# Substitutions in a minibinder against a DUF192 domain-containing protein

The target was a DUF192 domain-containing protein from Methylomonas.

Target sequence: MTLSETRILLLLMWLTTFSCRLEAASQDSGFNTLINLPDQHLALWVSVAADRDSRERGLMHRRELGRREGMLFVYPSARRISIWMKNTLLPLDVLFLDDSGRVVAILDNLPPCRRDPCRVYQMARATKYMLEVNAGFAADNGISIGQALALPEVPYAEE

Starting binder sequence: MLKKFPFKDEDEEVEGVKIVKSYPLGDSLILELEDGSTFKIEDDGFGNLIVFIKDKNGESYSMMIKKKDPDNDDGELTKEDLEDILKKYKDYKQ

Predicted structure:
Amino acid sequence: MTLSETRILLLLMWLTTFSCRLEAASQDSGFNTLINLPDQHLALWVSVAADRDSRERGLMHRRELGRREGMLFVYPSARRISIWMKNTLLPLDVLFLDDSGRVVAILDNLPPCRRDPCRVYQMARATKYMLEVNAGFAADNGISIGQALALPEVPYAEE
Amino acid sequence: MLKKFPFKDEDEEVEGVKIVKSYPLGDSLILELEDGSTFKIEDDGFGNLIVFIKDKNGESYSMMIKKKDPDNDDGELTKEDLEDILKKYKDYKQ
């Protein structure tokens, strides 16, 4: 086997692995965790943000979010959560959930914020979970204060 | 929770701003400025300071500031973080 034949085979393997990597990277959104909304007969696929860095980044810089995709923010204990839309390019709805997965508050249609200052939204009631989805999700699906979501088993949350 | 301003209760000038009173209220530290503005500063427990400001004209502002030492939770607002807050506020007021 000549060096030329080896280079051609390696290039062909690289092209096939590159195509698979592009497909996997396109699908590697981290939206692999299921949340059922039984009252709406629908499911969401979420990325889980359970450490400080992932919670701070959130959905920043994302240019698209699927209609049934979102991010579940998980805190180690219930606290008054403060959020902003800094560097968030998509308008979002935000659902605040208690320990059992019940909706206790909704912020609907939060606008993008590309430049400081960015408004801070702070909840009066302590919650352990926060779910971010596309703006309009709550209204379009009739999400109600007090309804329960079927929360997944989530990883240990860091401070 | 923040409980303590990092200077004596005597008037201290920081970043060209004079703070005339400070006191805790719930989970927050309240600062009253000489010009009548108020700051409500809260440690979120996750490395950030949440700042709500009402200026002398009654206009409201808010900001989230990453702490210089995100893991410090001793309940005292540091001088460095207060300076950062005041610098950013002045920039926003332009």
């Amino acid at each position: 086997m000549t060096l030329s034949e080896t280079r051609i085979l390696l290039l062909l393997m690289w092209l096939t692995t590159f195509s698979c990597r592009l497909e996997a990277a396109s699908q590697d959104s981290g939206f692999n965790t299921l949340i059922n909304l039984p009252d709406q007969h629908l499911a969401l696929w979420v990325s889980v943000a359970a450490d400080r860095d992932s919670r701070e980044r959130g959905l920043m810089h994302r240019r698209e979010l699927g209609r049934r995709e979102g991010m579940l923010f998980v805190y180690p204990s219930a606290r008054r959560i403060s959020i902003w839309m800094k560097n968030t390019l998509l308008p979002l709805d935000v659902l605040f959930l208690d320990d059992s997965g019940r909706v206790v508050a909704i912020l609907d249609n939060l606008p993008p914020c590309r430049r400081d200052p960015c408004r801070v939204y702070q909840m009066a009631r302590a919650t352990k979970y926060m779910l971010e989805v596309n703006a309009g999700f709550a209204a379009d699906n009739g999400i109600s204060i007090g309804q329960a979501l079927a929360l997944p088993e989530v990883p240990y949350a860091e401070e | 929770m923040l409980k303590k301003f990092p200077f004596k209760d005597e008037d201290e000038e920081v970043e060209g701003v004079k703070i005339v009173k400070s006191y805790p209220l719930g989970d927050s530290l309240i600062l009253e400025l000489e010009d009548g503005s108020t700051f409500k500063i809260e440690d979120d427990g996750f490395g950030n300071l949440i700042v709500f400001i009402k200026d002398k004209n009654g206009e409201s502002y808010s900001m989230m500031i990453k702490k210089k030492d995100p893991d410090n939770d001793d309940g005292e607002l540091t001088k460095e973080d207060l300076e950062d807050i005041l610098k950013k506020y002045k920039d926003y007021k332009q």

Every structure and binding effect described here was predicted by computation rather than measured.

## Mutant 1: Ile50 to Val

The binder's Ile50, on strand 5, rested against the target's Ser82. With Val in its place, the modelled complex appeared more stable than the starting one. This mutant became the template, the best design so far and the basis for further substitutions.

Val50 still met Ser82, and the binder's Phe52 gained a contact with target Val120. Removing one carbon probably let the neighboring ring settle closer.

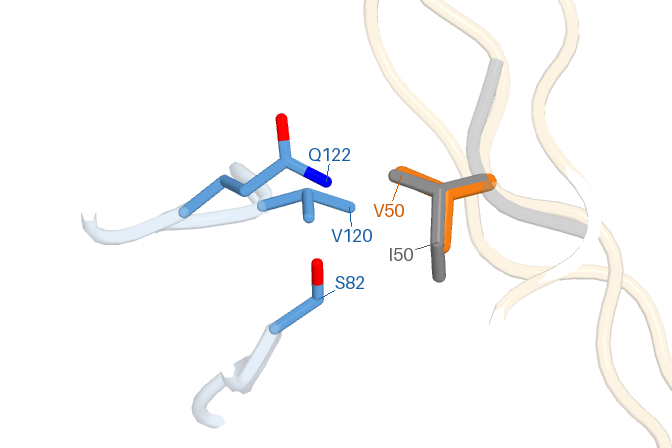
Ile50 to Val near target Ser82, Val120 and Gln122, with the old side chain gray, the new one orange and target residues blue. In every panel, a dashed line is a polar contact in that particular model; some don't hold up in repeat predictions, and the text doesn't count them.

## Mutant 2: Phe52 to Trp, Met64 to Tyr, Lys66 to Asp, Tyr92 to Phe

In the template, Phe52 touched target Val120 and Gln122, while Met64 on strand 6 covered target Ile83, Trp84 and Val120. Lys66 formed a salt bridge with target Glu56, and the helical Tyr92 lay against target Asp116 and Pro117. The mutant was predicted to bind far less tightly than the template, which was kept.

No reliable binding arrangement emerged. Larger rings may have crowded the interface, and Asp66 may have repelled Glu56, but these effects could not be separated.

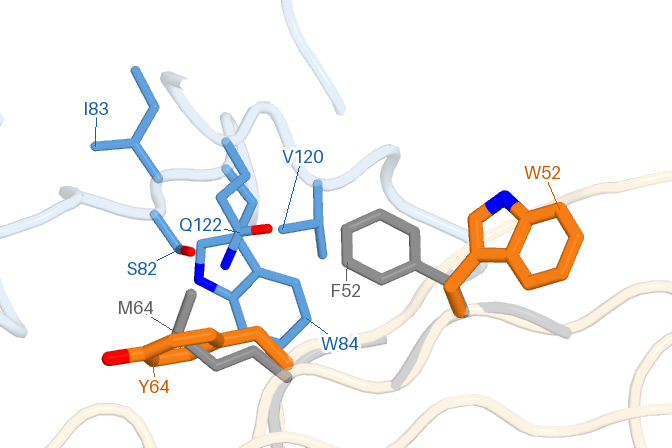
Met64 to Tyr and Phe52 to Trp, overlaid on the template's pose, with target Ser82, Ile83, Trp84, Val120 and Gln122.

## Mutant 3: Val50 to Ile, Met63 to Leu, Met64 to Gln, Asp71 to Gly

The binder's Val50 met target Ser82, and Met63 grazed target Trp84 and Val120, part of the patch under Met64. Asp71, in a binder loop, paired with target Arg52. This mutant fell far short of the template in predicted binding and was dropped.

Its placement was uncertain. Since the starting design had accommodated Ile50, likelier causes included a polar Gln on a hydrophobic patch and the loss of the Asp71 charge.

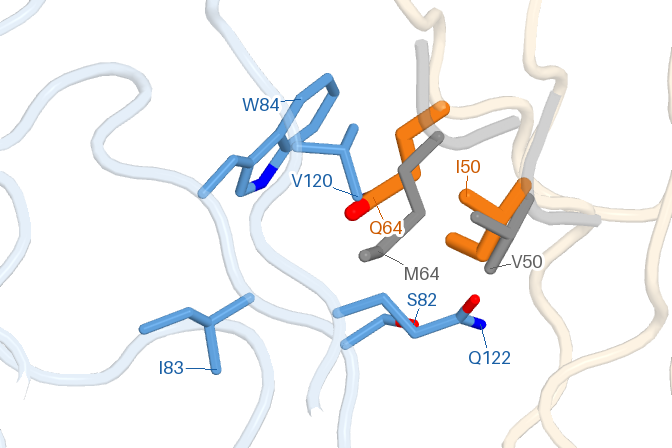
Met64 to Gln and Val50 to Ile, overlaid on the template's pose, with target Ser82, Ile83, Trp84, Val120 and Gln122.

## Mutant 4: Phe46 to Glu

Phe46, in a binder loop, made a backbone hydrogen bond to target Arg52 and nestled against target Tyr75, Pro76, Arg79 and Glu159. When it became Glu, predicted binding went down sharply, so the template stood.

The new contacts could not be assigned. In this sequence, the added charge apparently did not make up for the lost aromatic packing.

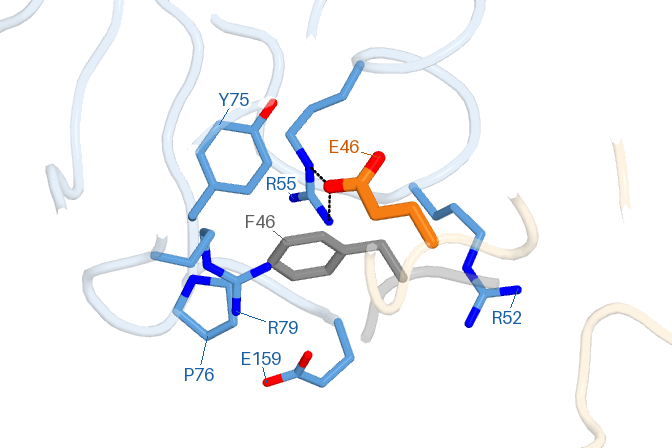
Phe46 to Glu with target Arg52, Arg55, Tyr75, Pro76, Arg79 and Glu159.

## Mutant 5: Gly45 to Glu, Phe46 to Leu, Asn48 to Glu, Phe52 to Tyr

The binder's Gly45 brushed target Arg52, Arg79 and Glu159, and Asn48 just reached target Glu56. Phe46 lay against the target's Tyr75 patch, and Phe52 against its Val120 and Gln122. Carrying all four substitutions, the modelled complex appeared much less stable, and none was kept.

No dependable structure was available to explain this. The new glutamates may have been repelled by the target's own, while Leu offered less packing surface than Phe.

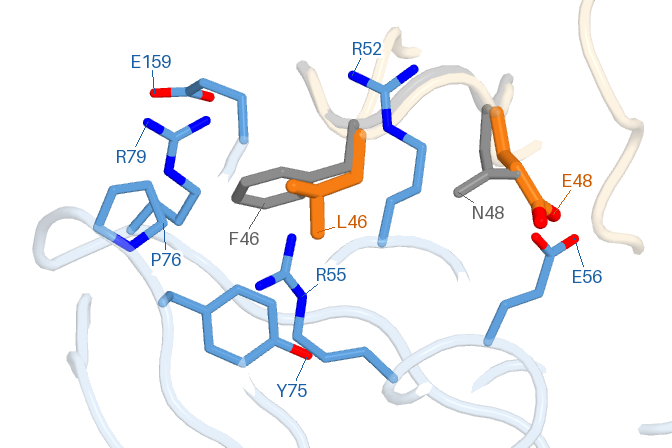
Phe46 to Leu and Asn48 to Glu, overlaid on the template's pose, with target residues including Glu56, Tyr75, Pro76 and Arg79.

## Mutant 6: Met63 to Tyr

Met63, on binder strand 6, made only glancing contact with target Trp84 and Val120. The Tyr mutant was predicted to bind much more weakly than the template and was set aside.

It had no well-defined position on the target. The slight original contacts did not explain so large a loss, though a bulky ring might have disturbed the strand beside Ser62 and Met64 of the binder.

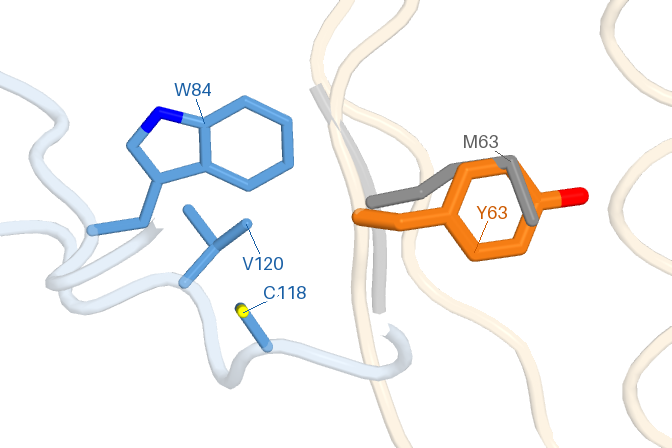
Met63 to Tyr, overlaid on the template's pose, with target Trp84, Cys118 and Val120.

## Mutant 7: Phe46 to Met, Asp71 to Glu

Both binder residues engaged target Arg52, and Phe46 also touched target Tyr75, Pro76, Arg79 and Glu159. The double mutant roughly matched the template in predicted binding and did not replace it.

Met46 kept the backbone hydrogen bond and the packing with Arg79 and Glu159, but lost Tyr75 and Pro76. Glu71 preserved the salt bridge to Arg52. An aromatic ring at position 46 therefore seemed dispensable, at least in this pairing.

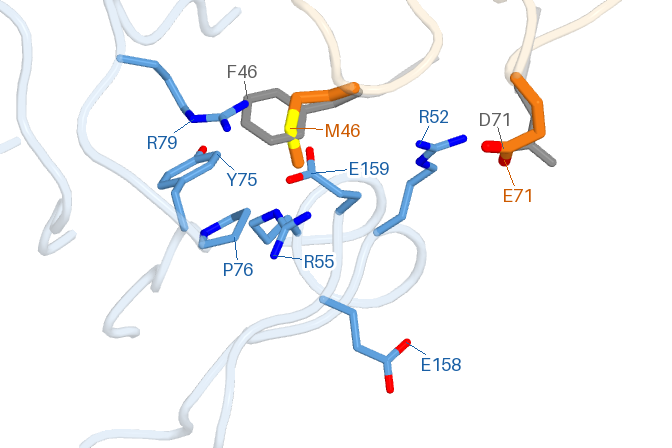
Phe46 to Met and Asp71 to Glu with target residues including Arg52, Tyr75, Pro76, Arg79 and Glu159.

## Mutant 8: Asp11 to Pro, Gly45 to His, Phe46 to Glu, Met64 to Phe

Asp11, in a binder loop, had no lasting contact with the target. Gly45 skimmed the target's Arg52, Arg79 and Glu159, Phe46 occupied its Tyr75 patch, and Met64 covered its Ile83, Trp84 and Val120. With these four substitutions, predicted binding went up, and the mutant became the template.

Glu46 retained the backbone hydrogen bond and the Tyr75 contact while forming salt bridges with target Arg55 and Arg79. Phe64 added target Ser82 to its contacts, His45 touched the target only lightly, and Pro11 had no steady partner.

An acid plausibly suited this arginine-rich site, yet Glu46 alone had fared badly in mutant 4. Its effect apparently depended on one or more of the accompanying substitutions.

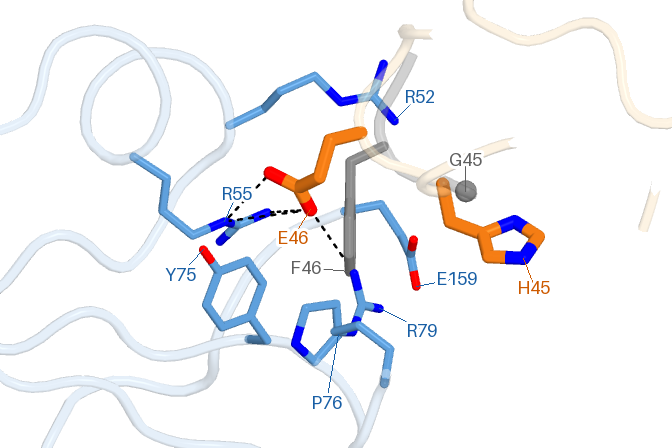
Phe46 to Glu and Gly45 to His with target Arg52, Arg55, Tyr75, Pro76, Arg79 and Glu159.

## Mutant 9: Asp27 to Leu, Glu42 to Pro, Glu46 to Asp, Tyr92 to His

The binder's Asp27, in a loop, and Glu42, on strand 4, both paired with target Arg80. Glu46 bridged target Arg55 and Arg79, and Tyr92 touched target Pro117. The modelled mutant complex appeared far less stable than that of the template, which stayed.

The binder could not be placed with confidence. Losing both acids at Arg80 was a plausible cause, although Pro could also have distorted the strand, and the shorter Asp46 might have missed its partners.

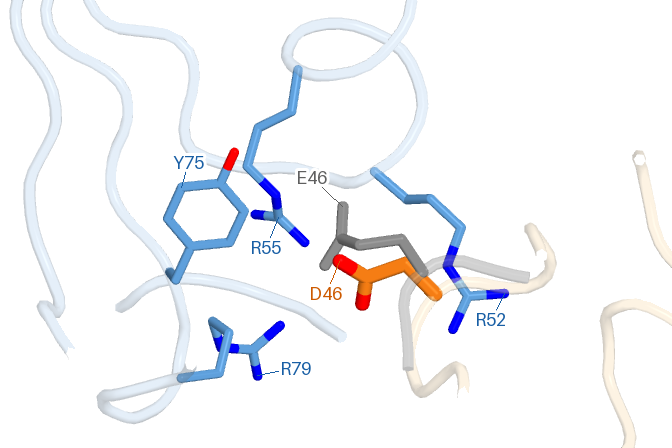
Glu46 to Asp, overlaid on the template's pose, with target Arg52, Arg55, Tyr75 and Arg79.

## Mutant 10: Val50 to Gln

The binder's Val50 sat against target Ser82. The Gln mutant was predicted to bind far less tightly, so Val was retained.

No clear binding mode was found. With Val preferred to Ile and strongly preferred to Gln, the site seemed to favor a compact, nonpolar side chain.

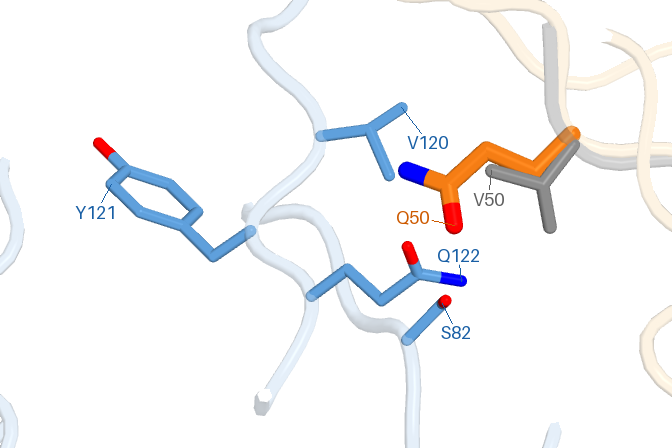
Val50 to Gln, overlaid on the template's pose, with target Ser82, Val120, Tyr121 and Gln122.

## Mutant 11: Lys66 to Tyr

Lys66, on binder strand 6, formed a salt bridge with target Glu56. The binder carrying Tyr greatly underperformed the template in computed binding and was discarded.

Its contacts were unresolved. A neutral ring could not replace the ion pair, suggesting that the positive charge mattered, though added bulk may also have hurt.

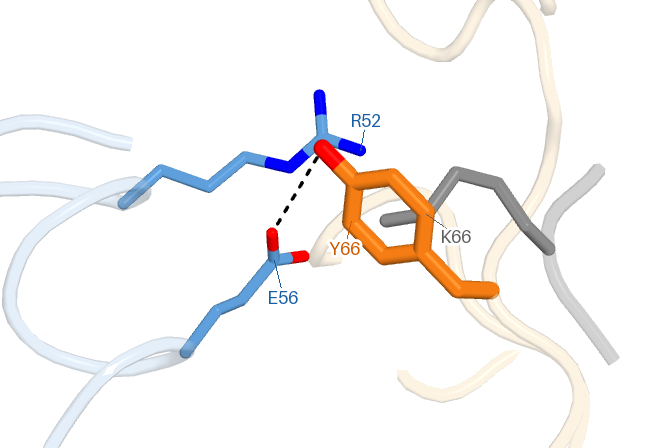
Lys66 to Tyr with target Arg52 and Glu56.

## Mutant 12: Gly47 to Glu, Ser62 to Gly, Met63 to Ser, Asp71 to Glu

The binder's Gly47 grazed target Arg52, with which Asp71 paired. Ser62 lay against target Val120 and hydrogen-bonded to its backbone, while Met63 only brushed it. When all four were substituted, predicted binding dropped steeply, leaving the template unchanged.

The modelled arrangement was unreliable. Glu71 had been tolerated in mutant 7, so suspicion fell on the others. Gly62, for example, removed a hydrogen-bonding hydroxyl and may have loosened the strand.

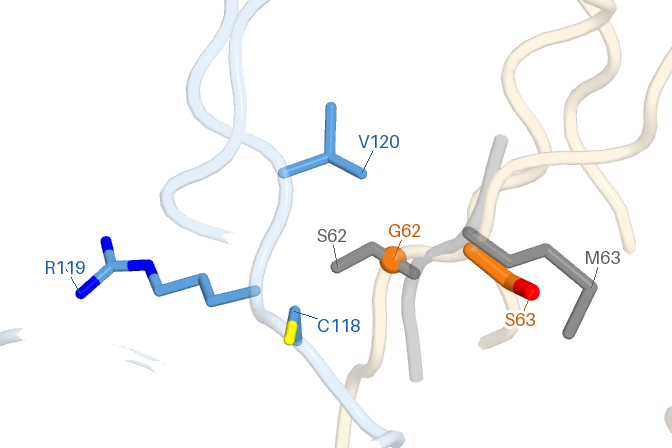
Ser62 to Gly and Met63 to Ser, overlaid on the template's pose, with target Cys118, Arg119 and Val120.

## Mutant 13: Ser62 to Ile

The binder's Ser62 offered its hydroxyl to the backbone of target Val120. With Ile there, the modelled complex appeared much less stable, and Ser was kept.

No trustworthy contacts emerged. Ile lacked the hydroxyl, as Gly had, and its branched side chain may also have been too large so near the target's backbone.

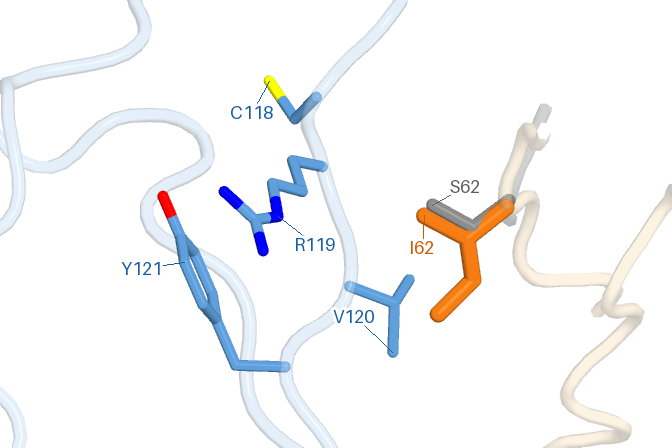
Ser62 to Ile, overlaid on the template's pose, with target Cys118, Arg119, Val120 and Tyr121.

## Mutant 14: Ser60 to Asp, Phe64 to Met

On binder strand 6, Ser60 had no persistent target contact, while Phe64 covered target Ser82, Ile83, Trp84 and Val120. The mutant was predicted to bind more tightly than the template and replaced it.

Met64 touched the same residues, and Asp60 found no steady partner. Elsewhere, the binder's Lys88 no longer sat close to the like-charged target Lys86. Reduced repulsion, a more negative binder or the flexibility of Met could have helped, but neither substitution could be credited alone.

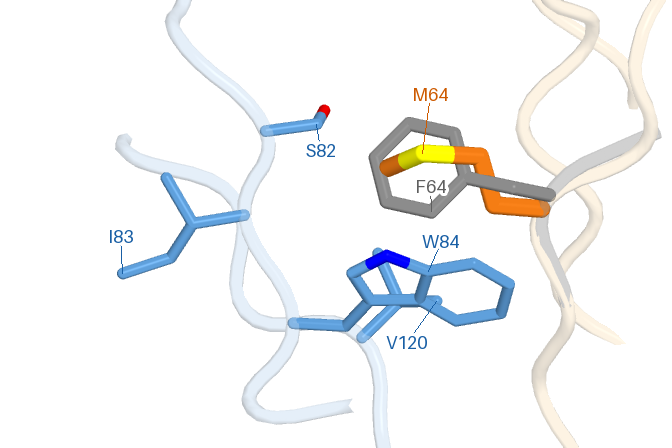
Phe64 to Met with target Ser82, Ile83, Trp84 and Val120.

## Mutant 15: Phe39 to Ile, Met64 to Phe

Phe39, on binder strand 4, did not consistently touch the target, whereas Met64 lay on the patch around target Trp84. This mutant trailed the template by a wide margin in predicted binding and was not kept.

Phe64 reached the same residues as Met, so the contacts did not explain the loss. Because Phe64 had been accommodated in mutant 8, Ile39 may have disturbed the binder's own packing, though it was not tested alone.

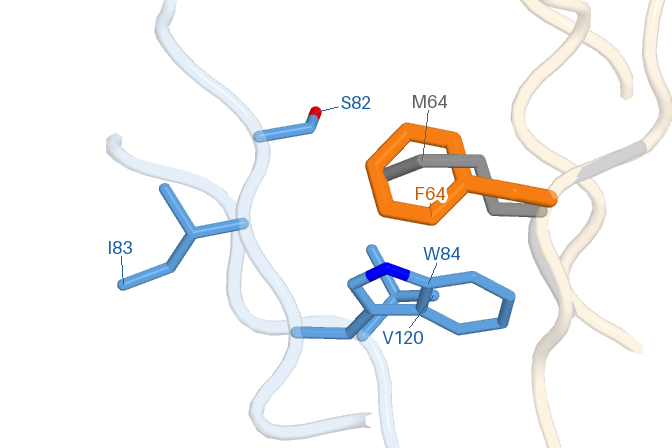
Met64 to Phe with target Ser82, Ile83, Trp84 and Val120.

## Mutant 16: Glu42 to Arg, Val50 to Thr, Phe52 to Gln, Met64 to Ile

The binder's Glu42 paired with target Arg80 and hydrogen-bonded to target Gln122. Val50, Phe52 and Met64 together covered the target's Ser82 to Trp84, Val120 and Gln122. With these substitutions, predicted binding fell greatly, and the template remained.

The binder adopted a different pose, in which Arg42, Thr50 and Gln52 had no stable contacts and Ile64 met only Trp84. Reversing a charge beside Arg80 while making the packing surface more polar probably undid the original fit.

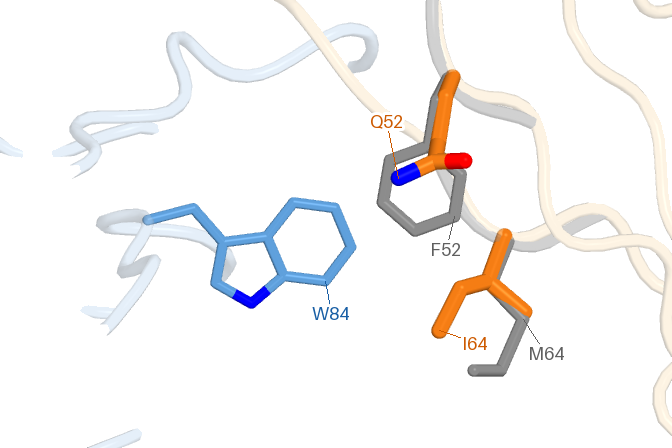
Met64 to Ile and Phe52 to Gln with target Trp84, the template overlaid on the new pose.

## The final design and what the predictions favored

Mutant 14 was the best design, with predicted binding far better than the start. It carried Asp11 to Pro, Gly45 to His, Phe46 to Glu, Ile50 to Val and Ser60 to Asp, and its interface was modelled with confidence.

Final binder sequence: MLKKFPFKDEPEEVEGVKIVKSYPLGDSLILELEDGSTFKIEDDHEGNLVVFIKDKNGEDYSMMIKKKDPDNDDGELTKEDLEDILKKYKDYKQ

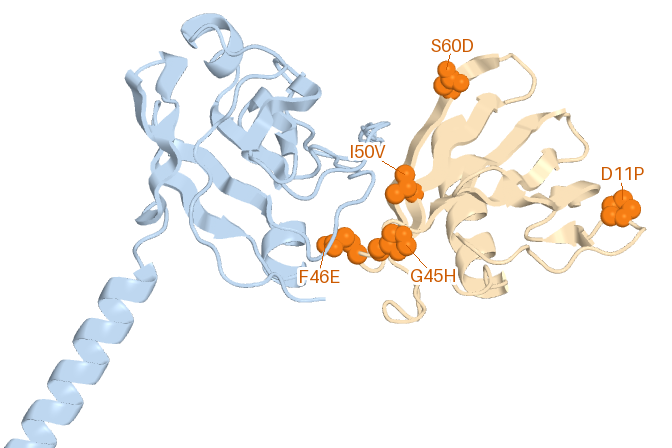
The final complex, with the target pale blue, the binder pale orange and side chains that differ from the start as orange spheres.

The predictions favored a nonpolar binder surface over the target's loops at Ser82 to Trp84 and Val120 to Gln122. It comprised a compact Val50, an aromatic Phe52 and a hydrophobic residue at 64, either Met or, in some sequences, Phe. Beside it, the small hydroxyl-bearing Ser62 bonded to the target's backbone, and Tyr92 rested on target Asp116 and Pro117.

Around this surface, they favored complementary charges: binder Asp27 and Glu42 for target Arg80, Lys66 for target Glu56, and Lys88 for target Asp116. Binder Glu46 suited target Arg55 and Arg79, but only alongside other substitutions.

The predictions argued against Gln at binder position 50, Ile at 62 and Tyr at 63 or 66. Less directly, they disfavored removing the acids facing target Arg80, making the central surface polar, or replacing the binder's Phe39 with Ile, even though that residue made no steady contact with the target.